The target is a putative cytotoxic protein from Oxalobacteraceae, possibly a single domain of it.

Target sequence: MVQIPKPVPSFLDSCDKIKVQGAQQVWASRDRNNYYTWDSLHGEIEGFDKRGRHLGAFHAQSGEQTKEAVKGRKINV

Starting nanobody, numbered sequentially along the chain: QVQLQESGGGLVQPGGSLRLSCAASGTISDDKPYGWYRQAPGKERELVASIFGPDSTIYAESVEGRFTISRDNVKNTLYLQMNSLKPEDTAMYYCRDNFRGSWGQGTQVTVSS

Predicted starting complex, target first:
């Protein structure tokens, strides 16, 4: 299985690293309204709202949404 | 959530310049990606430029070298400087928080030959 590395630069570079959950690093916006993880399988950012609810997948550099939110998908924040 | 409002469009001759502005109701920050999009009649909306991180940018190939996206965190404003305009640049232009932004009304740019 080939994993896709997080690109540099990306908008995550200006976010805070806040914790590791499972095997995944979690980033947060500085205002803590959003959280992110890197999906190395598909090469995209998973976005979450302030309560950890999934918002979809996003292109790492442009920030464009590439996949819709999956209902019920969450992270602990 | 930041709301964004476009302005600065107009009628310009080929080879001319315009600067579009995008006023934010809240703080524009470098931990979010912002972009300018355009939509010409009969065509799909396309990303023109994106700014992310402290100073990283991406441009559509058709505008690279002619357009410059920038951000003024003091004024909470996003800009698109458009130089060497061509008739093919005629479109409605939109700014957006690419992550979660909704679309505004846009500002019309018309480049007449």
């Amino acid at each position: 299985m080939v994993q896709i590395p997080k690109p540099v630069p990306s908008f995550l570079d200006s976010c805070d690293k806040i914790k590791v959950q499972g095997a995944q690093q979690v980033w947060a916006s500085r205002d803590r309204n959003n959280y992110y993880t890197w999906d190395s399988l598909h090469g995209e950012i998973e976005g979450f709202d302030k309560r950890g609810r999934h918002l979809g997948a996003f292109h790492a550099q442009s920030g464009e949404q590439t996949k819709e939110a999956v209902k019920g998908r969450k992270i602990n924040v | 959530q930041v709301q964004l409002q476009e302005s600065g469009g107009g009628l310009v001759q080929p080879g001319g310049s315009l600067r579009l502005s995008c006023a934010a109701s809240g703080t524009i920050s470098d931990d979010k990606p912002y972009g300018w999009y355009r939509q010409a009649p009969g065509k799909e909306r396309e990303l023109v430029a994106s700014i992310f991180g402290p100073d990283s940018t991406i441009y559509a190939e058709s505008v690279e070298g002619r357009f410059t996206i920038s951000r003024d965190n003091v004024k909470n404003t996003l800009y698109l400087q458009m130089n060497s305009l061509k008739p093919e640049d005629t479109a409605m232009y939109y700014c957006r928080d690419n992550f979660r932004g909704s679309w505004g009304q846009g500002t019309q740019v018309t480049v007449s030959s």

All structures here, and the effect of every mutation, are computed predictions rather than measurements.

## Candidate 1: K32G

K32G leaves the nanobody's predicted hold on the target looser than that of the starting design, our baseline. The binder's K32, in CDR1, only grazes target D31 and N34, yet with glycine there the complex cannot be modelled with confidence. Such light contacts explain little, though glycine may make the loop too flexible.

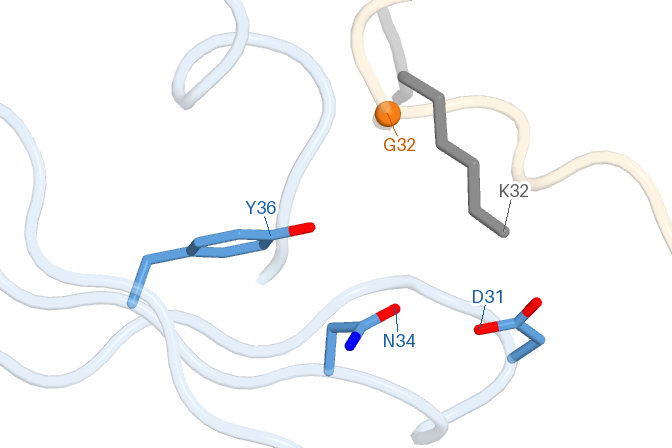
K32G near target D31, N34 and Y36, with the old side chain gray, the new one orange and target residues blue. Throughout, dashed lines are the polar contacts of just the one model drawn; the description keeps to bonds found in a majority of the models.

## Candidate 2: D30N and D31S

With D30N and D31S in place, predicted binding falls. In the baseline's CDR1, D30 forms a salt bridge with target R30 and a backbone hydrogen bond to S14. The binder's D31 rests against target S14, S29 and R30, and hydrogen-bonds to the R30 backbone. The candidate has no reliable pose. Losing negative charge beside an arginine is a plausible cause, but we cannot tell which mutation matters.

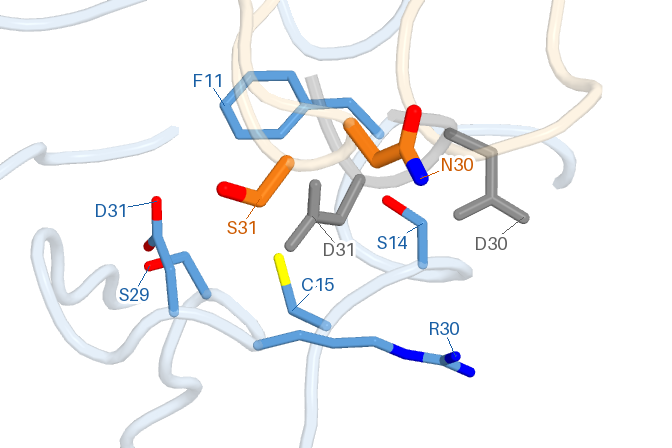
D30N and D31S, with target residues including S14, S29 and R30.

## Candidate 3: P33G and F99Y

My read on P33G with F99Y is a probable loss in predicted affinity. The binder's P33, in CDR1, lies against target F11, S62 and G63, while F99, in CDR3, nestles among target N34, Y36, G47, L55 and F58. After the mutations, the binder's placement is uncertain. Glycine gives up proline's rigidity and surface, and tyrosine brings a hydroxyl into a largely hydrophobic patch. Either could be responsible.

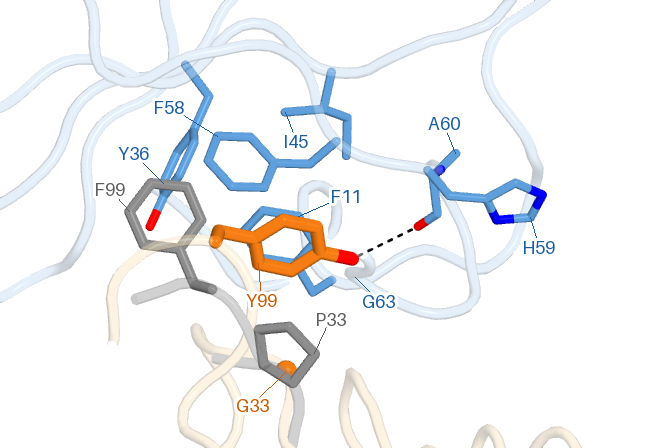
P33G and F99Y, with target residues including F11, Y36, F58 and G63.

## Candidate 4: D30H

D30H loosens the modelled grip relative to the baseline. Histidine is bulkier than aspartate and mostly neutral, so it cannot reproduce the salt bridge to target R30, and no dependable pose emerges. This single mutation suggests that the starting design relies on the aspartate, whether for its charge or for the shape it gives CDR1.

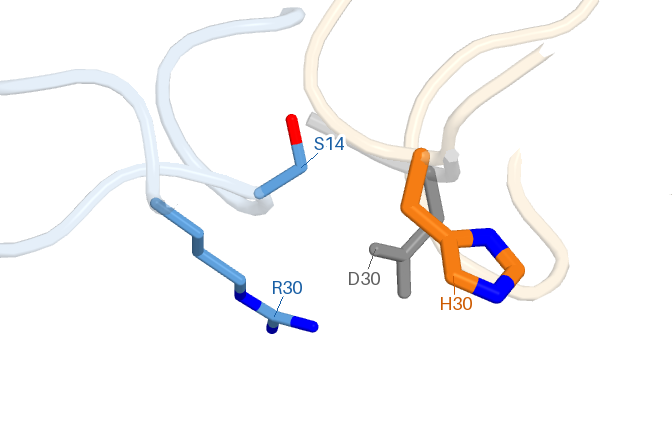
D30H beside target S14 and R30.

## Candidate 5: G53Q

With G53Q in place, computed binding drops. The binder's G53, in CDR2, just brushes target S14, and the glutamine version has no well-defined docking position. Glycine fits tight spaces and permits backbone angles that other residues resist, so glutamine may crowd the target or distort the loop.

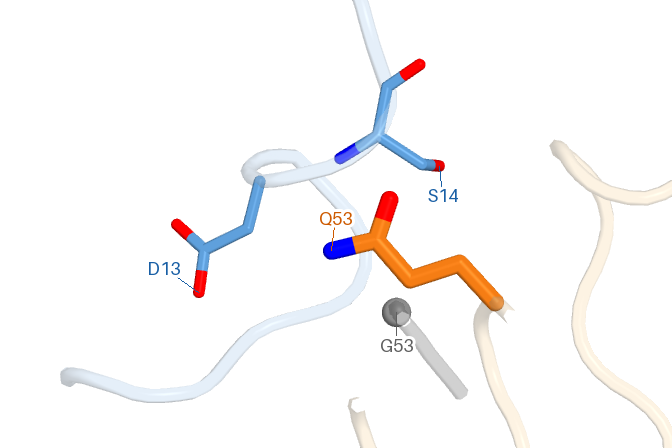
G53Q near target D13 and S14.

## Candidate 6: R100E

I read R100E as a likely loss in predicted affinity. The binder's R100, in CDR3, leans on target L55, as the long hydrocarbon stem of an arginine allows. Glutamate shortens that stem and reverses the charge, and the pose becomes unreliable. The arginine has no salt bridge to the target, so lost packing or a broader electrostatic effect is the likelier cause.

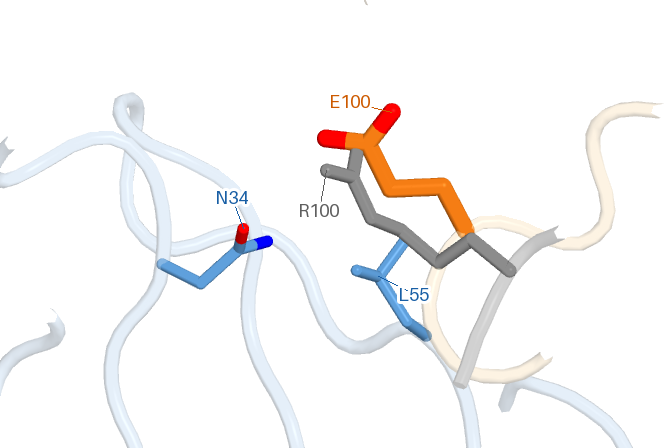
R100E near target N34 and L55.

## Candidate 7: D31E

D31E leaves the expected hold weaker than the baseline's. Glutamate keeps the charge and adds one methylene group, yet the complex is no longer confidently predicted. I infer that the binder's D31 needs its short reach to fit against target S14, S29 and R30 and hydrogen-bond to the R30 backbone. Charge alone is evidently not enough.

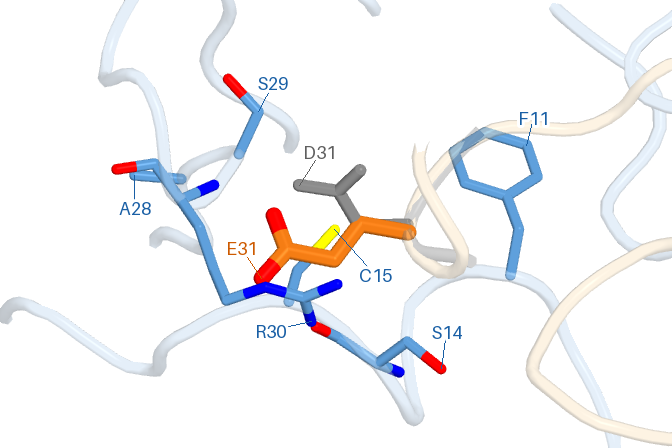
D31E laid onto the baseline's pose, with target residues including S14, S29 and R30.

## Candidate 8: S56I

With S56I in place, predicted binding rises, and this candidate becomes the baseline. In CDR2, serine only skims target P9, whereas isoleucine settles against D13 and S14, probably burying more surface.

CDR1 shifts too. The binder's D30 loses its bonds to target R30 and S14, and its D31 leaves S14 to touch the target's own D31 and hydrogen-bond to that residue's backbone. Binder K32 gains a hydrogen bond to target N34. Notice that a design can give up a salt bridge and still come out ahead.

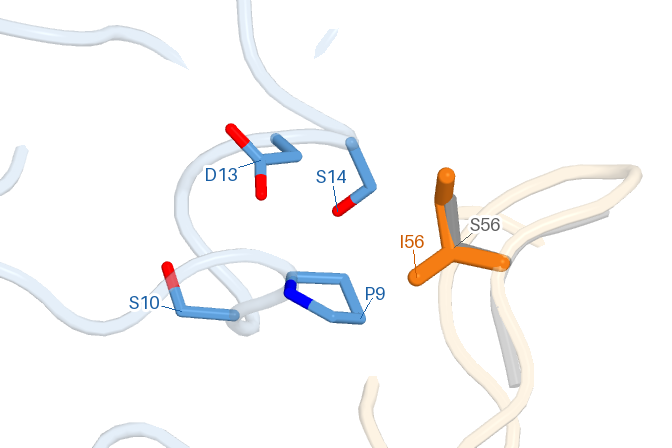
S56I near target P9, S10, D13 and S14, with the old binder laid onto the new pose.

## Candidate 9: K32Y

My read on K32Y is a probable gain in predicted affinity, so it joins the baseline. Lysine's hydrogen bond to target N34 gives way to light tyrosine contacts with target F11, D31 and N34. Elsewhere, binder I56 gains contact with target P9, and binder F99 with N34. The ring may help more by seating the surrounding loops than through its own contacts.

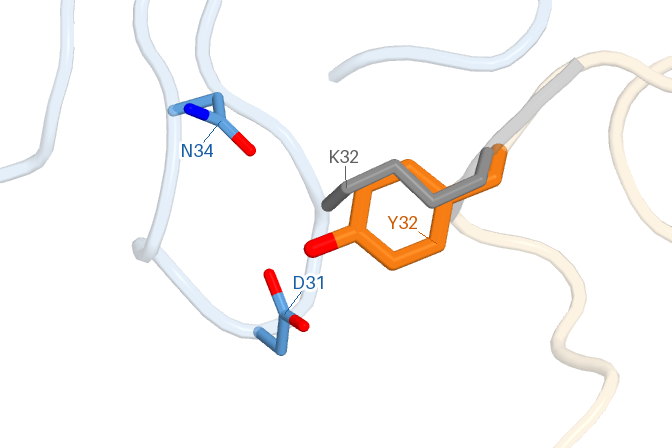
K32Y beside target D31 and N34.

## Candidate 10: Y32I

Y32I leaves the predicted hold much looser than the baseline's. Isoleucine makes no lasting contact with the target, and the contacts that arrived with tyrosine, binder I56 to target P9 and binder F99 to target N34, both disappear. Hydrophobicity alone seems insufficient here, and a short, branched side chain may lack the reach or shape required.

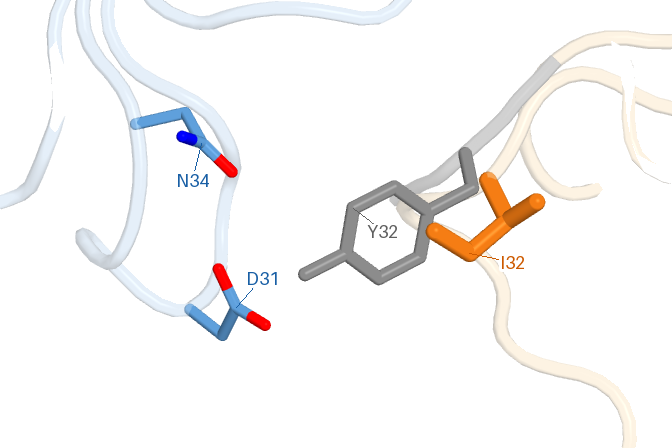
Y32I beside target D31 and N34.

## Candidate 11: D55G

With D55G in place, modelled binding falls. Neither aspartate nor glycine at this CDR2 position keeps any contact with the target, and binder Y32 even gains a hydrogen bond to target N34. The contacts do not explain the loss.

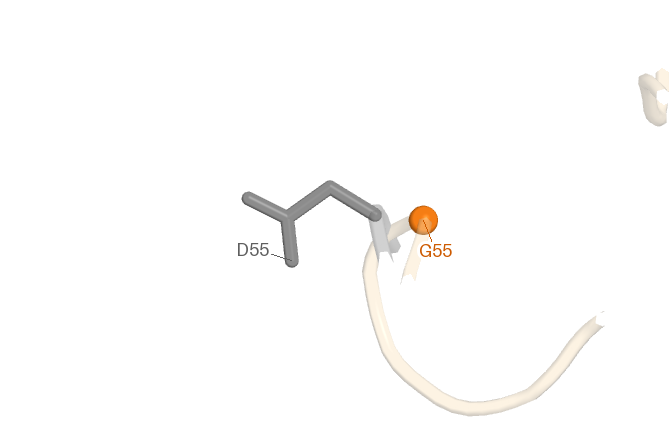
D55G, with no target residue close enough to be drawn.

## Candidate 12: I58V

I read I58V as probably making no real difference to predicted affinity, and the baseline keeps isoleucine. The binder's I58, in CDR2, sits against target P9 and Q61, which valine, one carbon smaller, only just reaches. Close packing at this spot appears to contribute little.

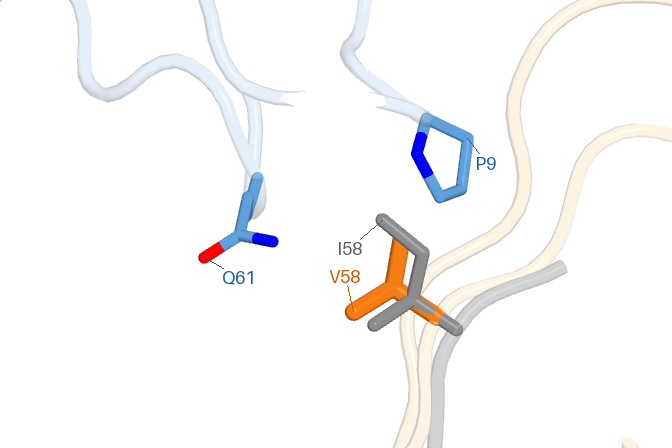
I58V beside target P9 and Q61.

## Candidate 13: D30F

D30F greatly weakens the computed grip compared with the baseline. By now the binder's D30 has no persistent target contact, and phenylalanine makes none either, while binder I56 loses contact with target P9. A broken salt bridge cannot be the reason, since it is already gone. As with histidine, a bulky ring may upset the shape of CDR1 or remove a useful charge.

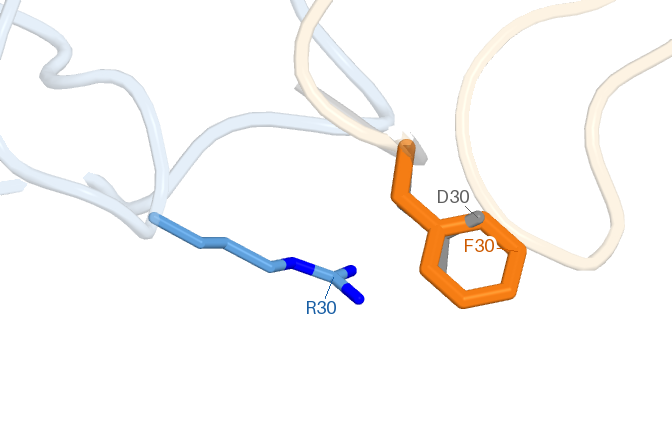
D30F near target R30.

## Candidate 14: D31K and N98H

With D31K and N98H in place, predicted binding falls sharply. The baseline's D31 touches target S29 and hydrogen-bonds to the backbone of target R30 and D31, despite lying near the latter's like charge. Binder N98, in CDR3, hydrogen-bonds to the backbone of target S62 and touches E64.

Lysine might seem to cure the repulsion, but no trustworthy pose remains. Both mutations replace a compact backbone-binding residue with a larger one, and their effects cannot be separated.

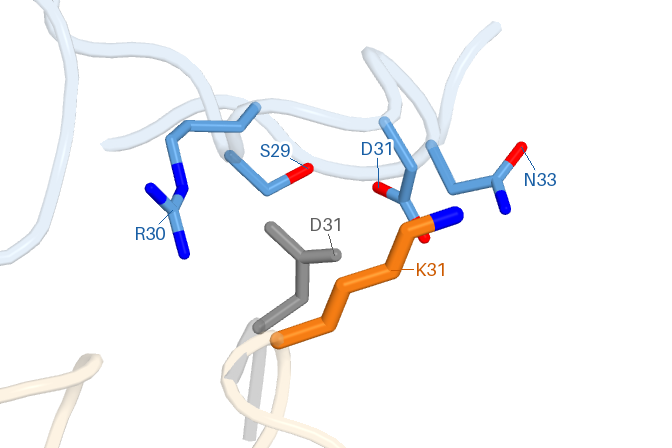
D31K laid onto the baseline's pose, near target S29, R30, D31 and N33.

## Candidate 15: R96L

My read on R96L is a large loss in predicted affinity. The binder's R96, in CDR3, forms a salt bridge with target E64. Leucine offers that carboxylate neither charge nor hydrogen bonds, and the binder can no longer be placed confidently. This charge pair looks like an anchor of the interface.

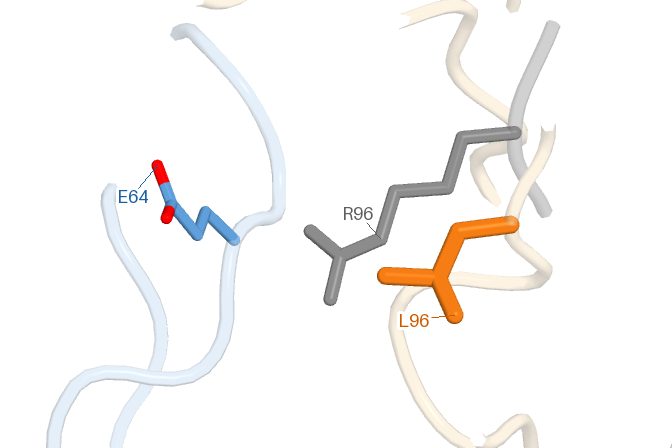
R96L beside target E64.

## Candidate 16: I56T

I56T leaves the modelled hold far looser than the baseline's. Isoleucine covers target P9, D13 and S14, whereas threonine merely brushes P9, much as serine does in the starting design. Threonine shares isoleucine's branching but is smaller and polar, so the three residues together point to a need for hydrophobic bulk.

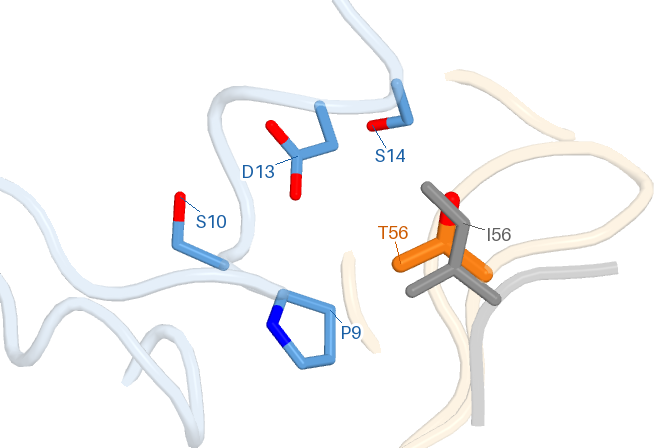
I56T near target P9, S10, D13 and S14.

## Candidate 17: F52L

With F52L in place, expected binding rises, and the mutation is carried into the baseline. In CDR2, leucine keeps phenylalanine's contacts with target S10, F11, Q61 and S62 and adds a backbone hydrogen bond to S14. Binder Y32 also gains a hydrogen bond to target N34, and binder P54 meets target R30. The smaller hydrophobic side chain may let the loop sit closer.

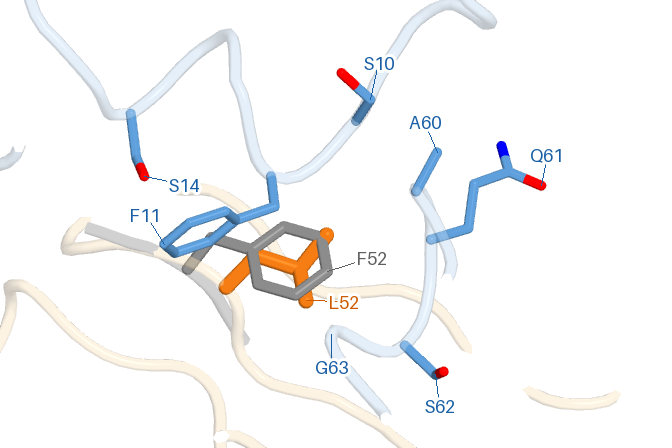
F52L among target residues including S10, F11, S14, Q61 and S62.

## Candidate 18: P54Y and D55G

I read P54Y with D55G as a probable gain in predicted affinity, and both enter the baseline. Proline at this CDR2 position touches target R30, while tyrosine spans both R30 and S14, and aromatic rings generally lie well against arginine. Binder position 55 remains out of contact.

The new contact and the earlier setback with D55G alone point toward tyrosine. However, P54Y is never tested by itself, and glycine may help the loop accommodate it, so the gain belongs to the pair.

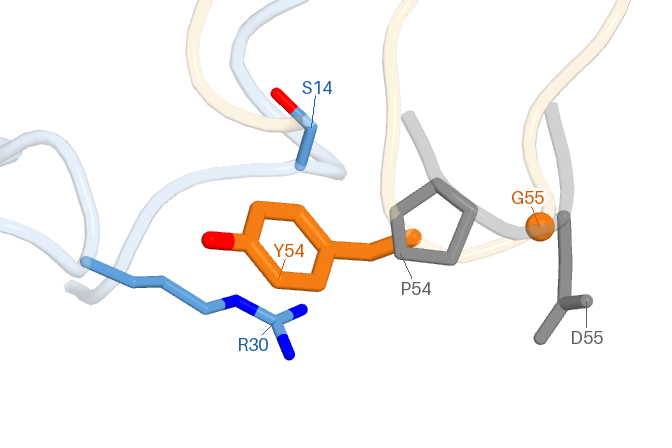
P54Y and D55G near target S14 and R30.

## Candidate 19: Y32Q

Y32Q leaves the predicted hold much weaker than the baseline's. The binder's Y32 hydrogen-bonds to target N34, and although glutamine could in principle do the same, the candidate has no convincing pose. Taken with glycine, lysine and isoleucine at this position, this suggests that tyrosine's combination of a broad ring and a polar tip is what suits the site.

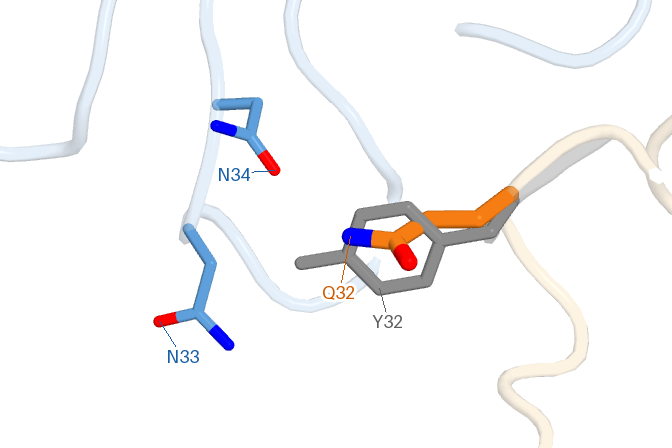
Y32Q near target N33 and N34.

## What the predictions favor

The best design is candidate 18, which carries K32Y, F52L, P54Y, D55G and S56I. Its interface is confidently modelled, and its predicted binding is far better than that of the starting design.

Final sequence: QVQLQESGGGLVQPGGSLRLSCAASGTISDDYPYGWYRQAPGKERELVASILGYGITIYAESVEGRFTISRDNVKNTLYLQMNSLKPEDTAMYYCRDNFRGSWGQGTQVTVSS

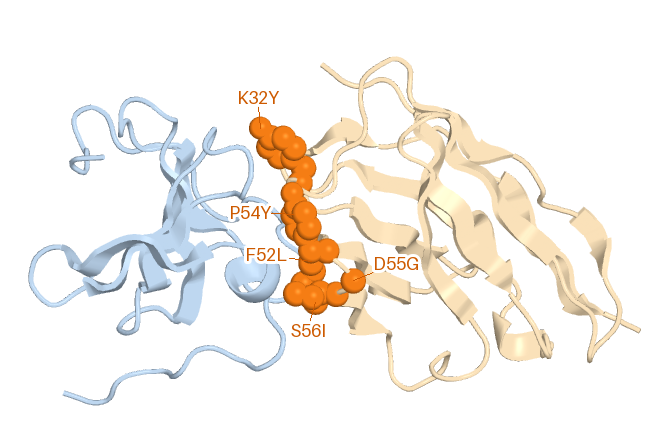
The final complex, with the target pale blue, the binder pale orange and the side chains that differ from the start as orange spheres.

In CDR2, the predictions favor hydrophobic and aromatic side chains: L52 against target S10, F11, Q61 and S62, I56 over target P9, D13 and S14, and Y54, paired with G55, against target S14 and R30. Binder position 53 does better as glycine than glutamine, while 58 tolerates isoleucine or valine.

In CDR1, they favor a short aspartate at 31 to meet the backbone of target R30 and D31, tyrosine at 32 beside target N34, and aspartate at 30 even without a direct contact.

Target E64 calls for a positive partner, supplied by binder R96 and joined by a hydrogen bond from framework Y37. The binder also retains P33 against target F11, N98 bonded to the backbone of target S62, and F99 against target Y36 and F58, though each is mutated only as part of a pair.

The changes to avoid in the binder are rings at 30, longer side chains at 31, glycine, isoleucine or glutamine at 32, small polar residues at 56, loss of the positive charge at 96, and glutamate at 100.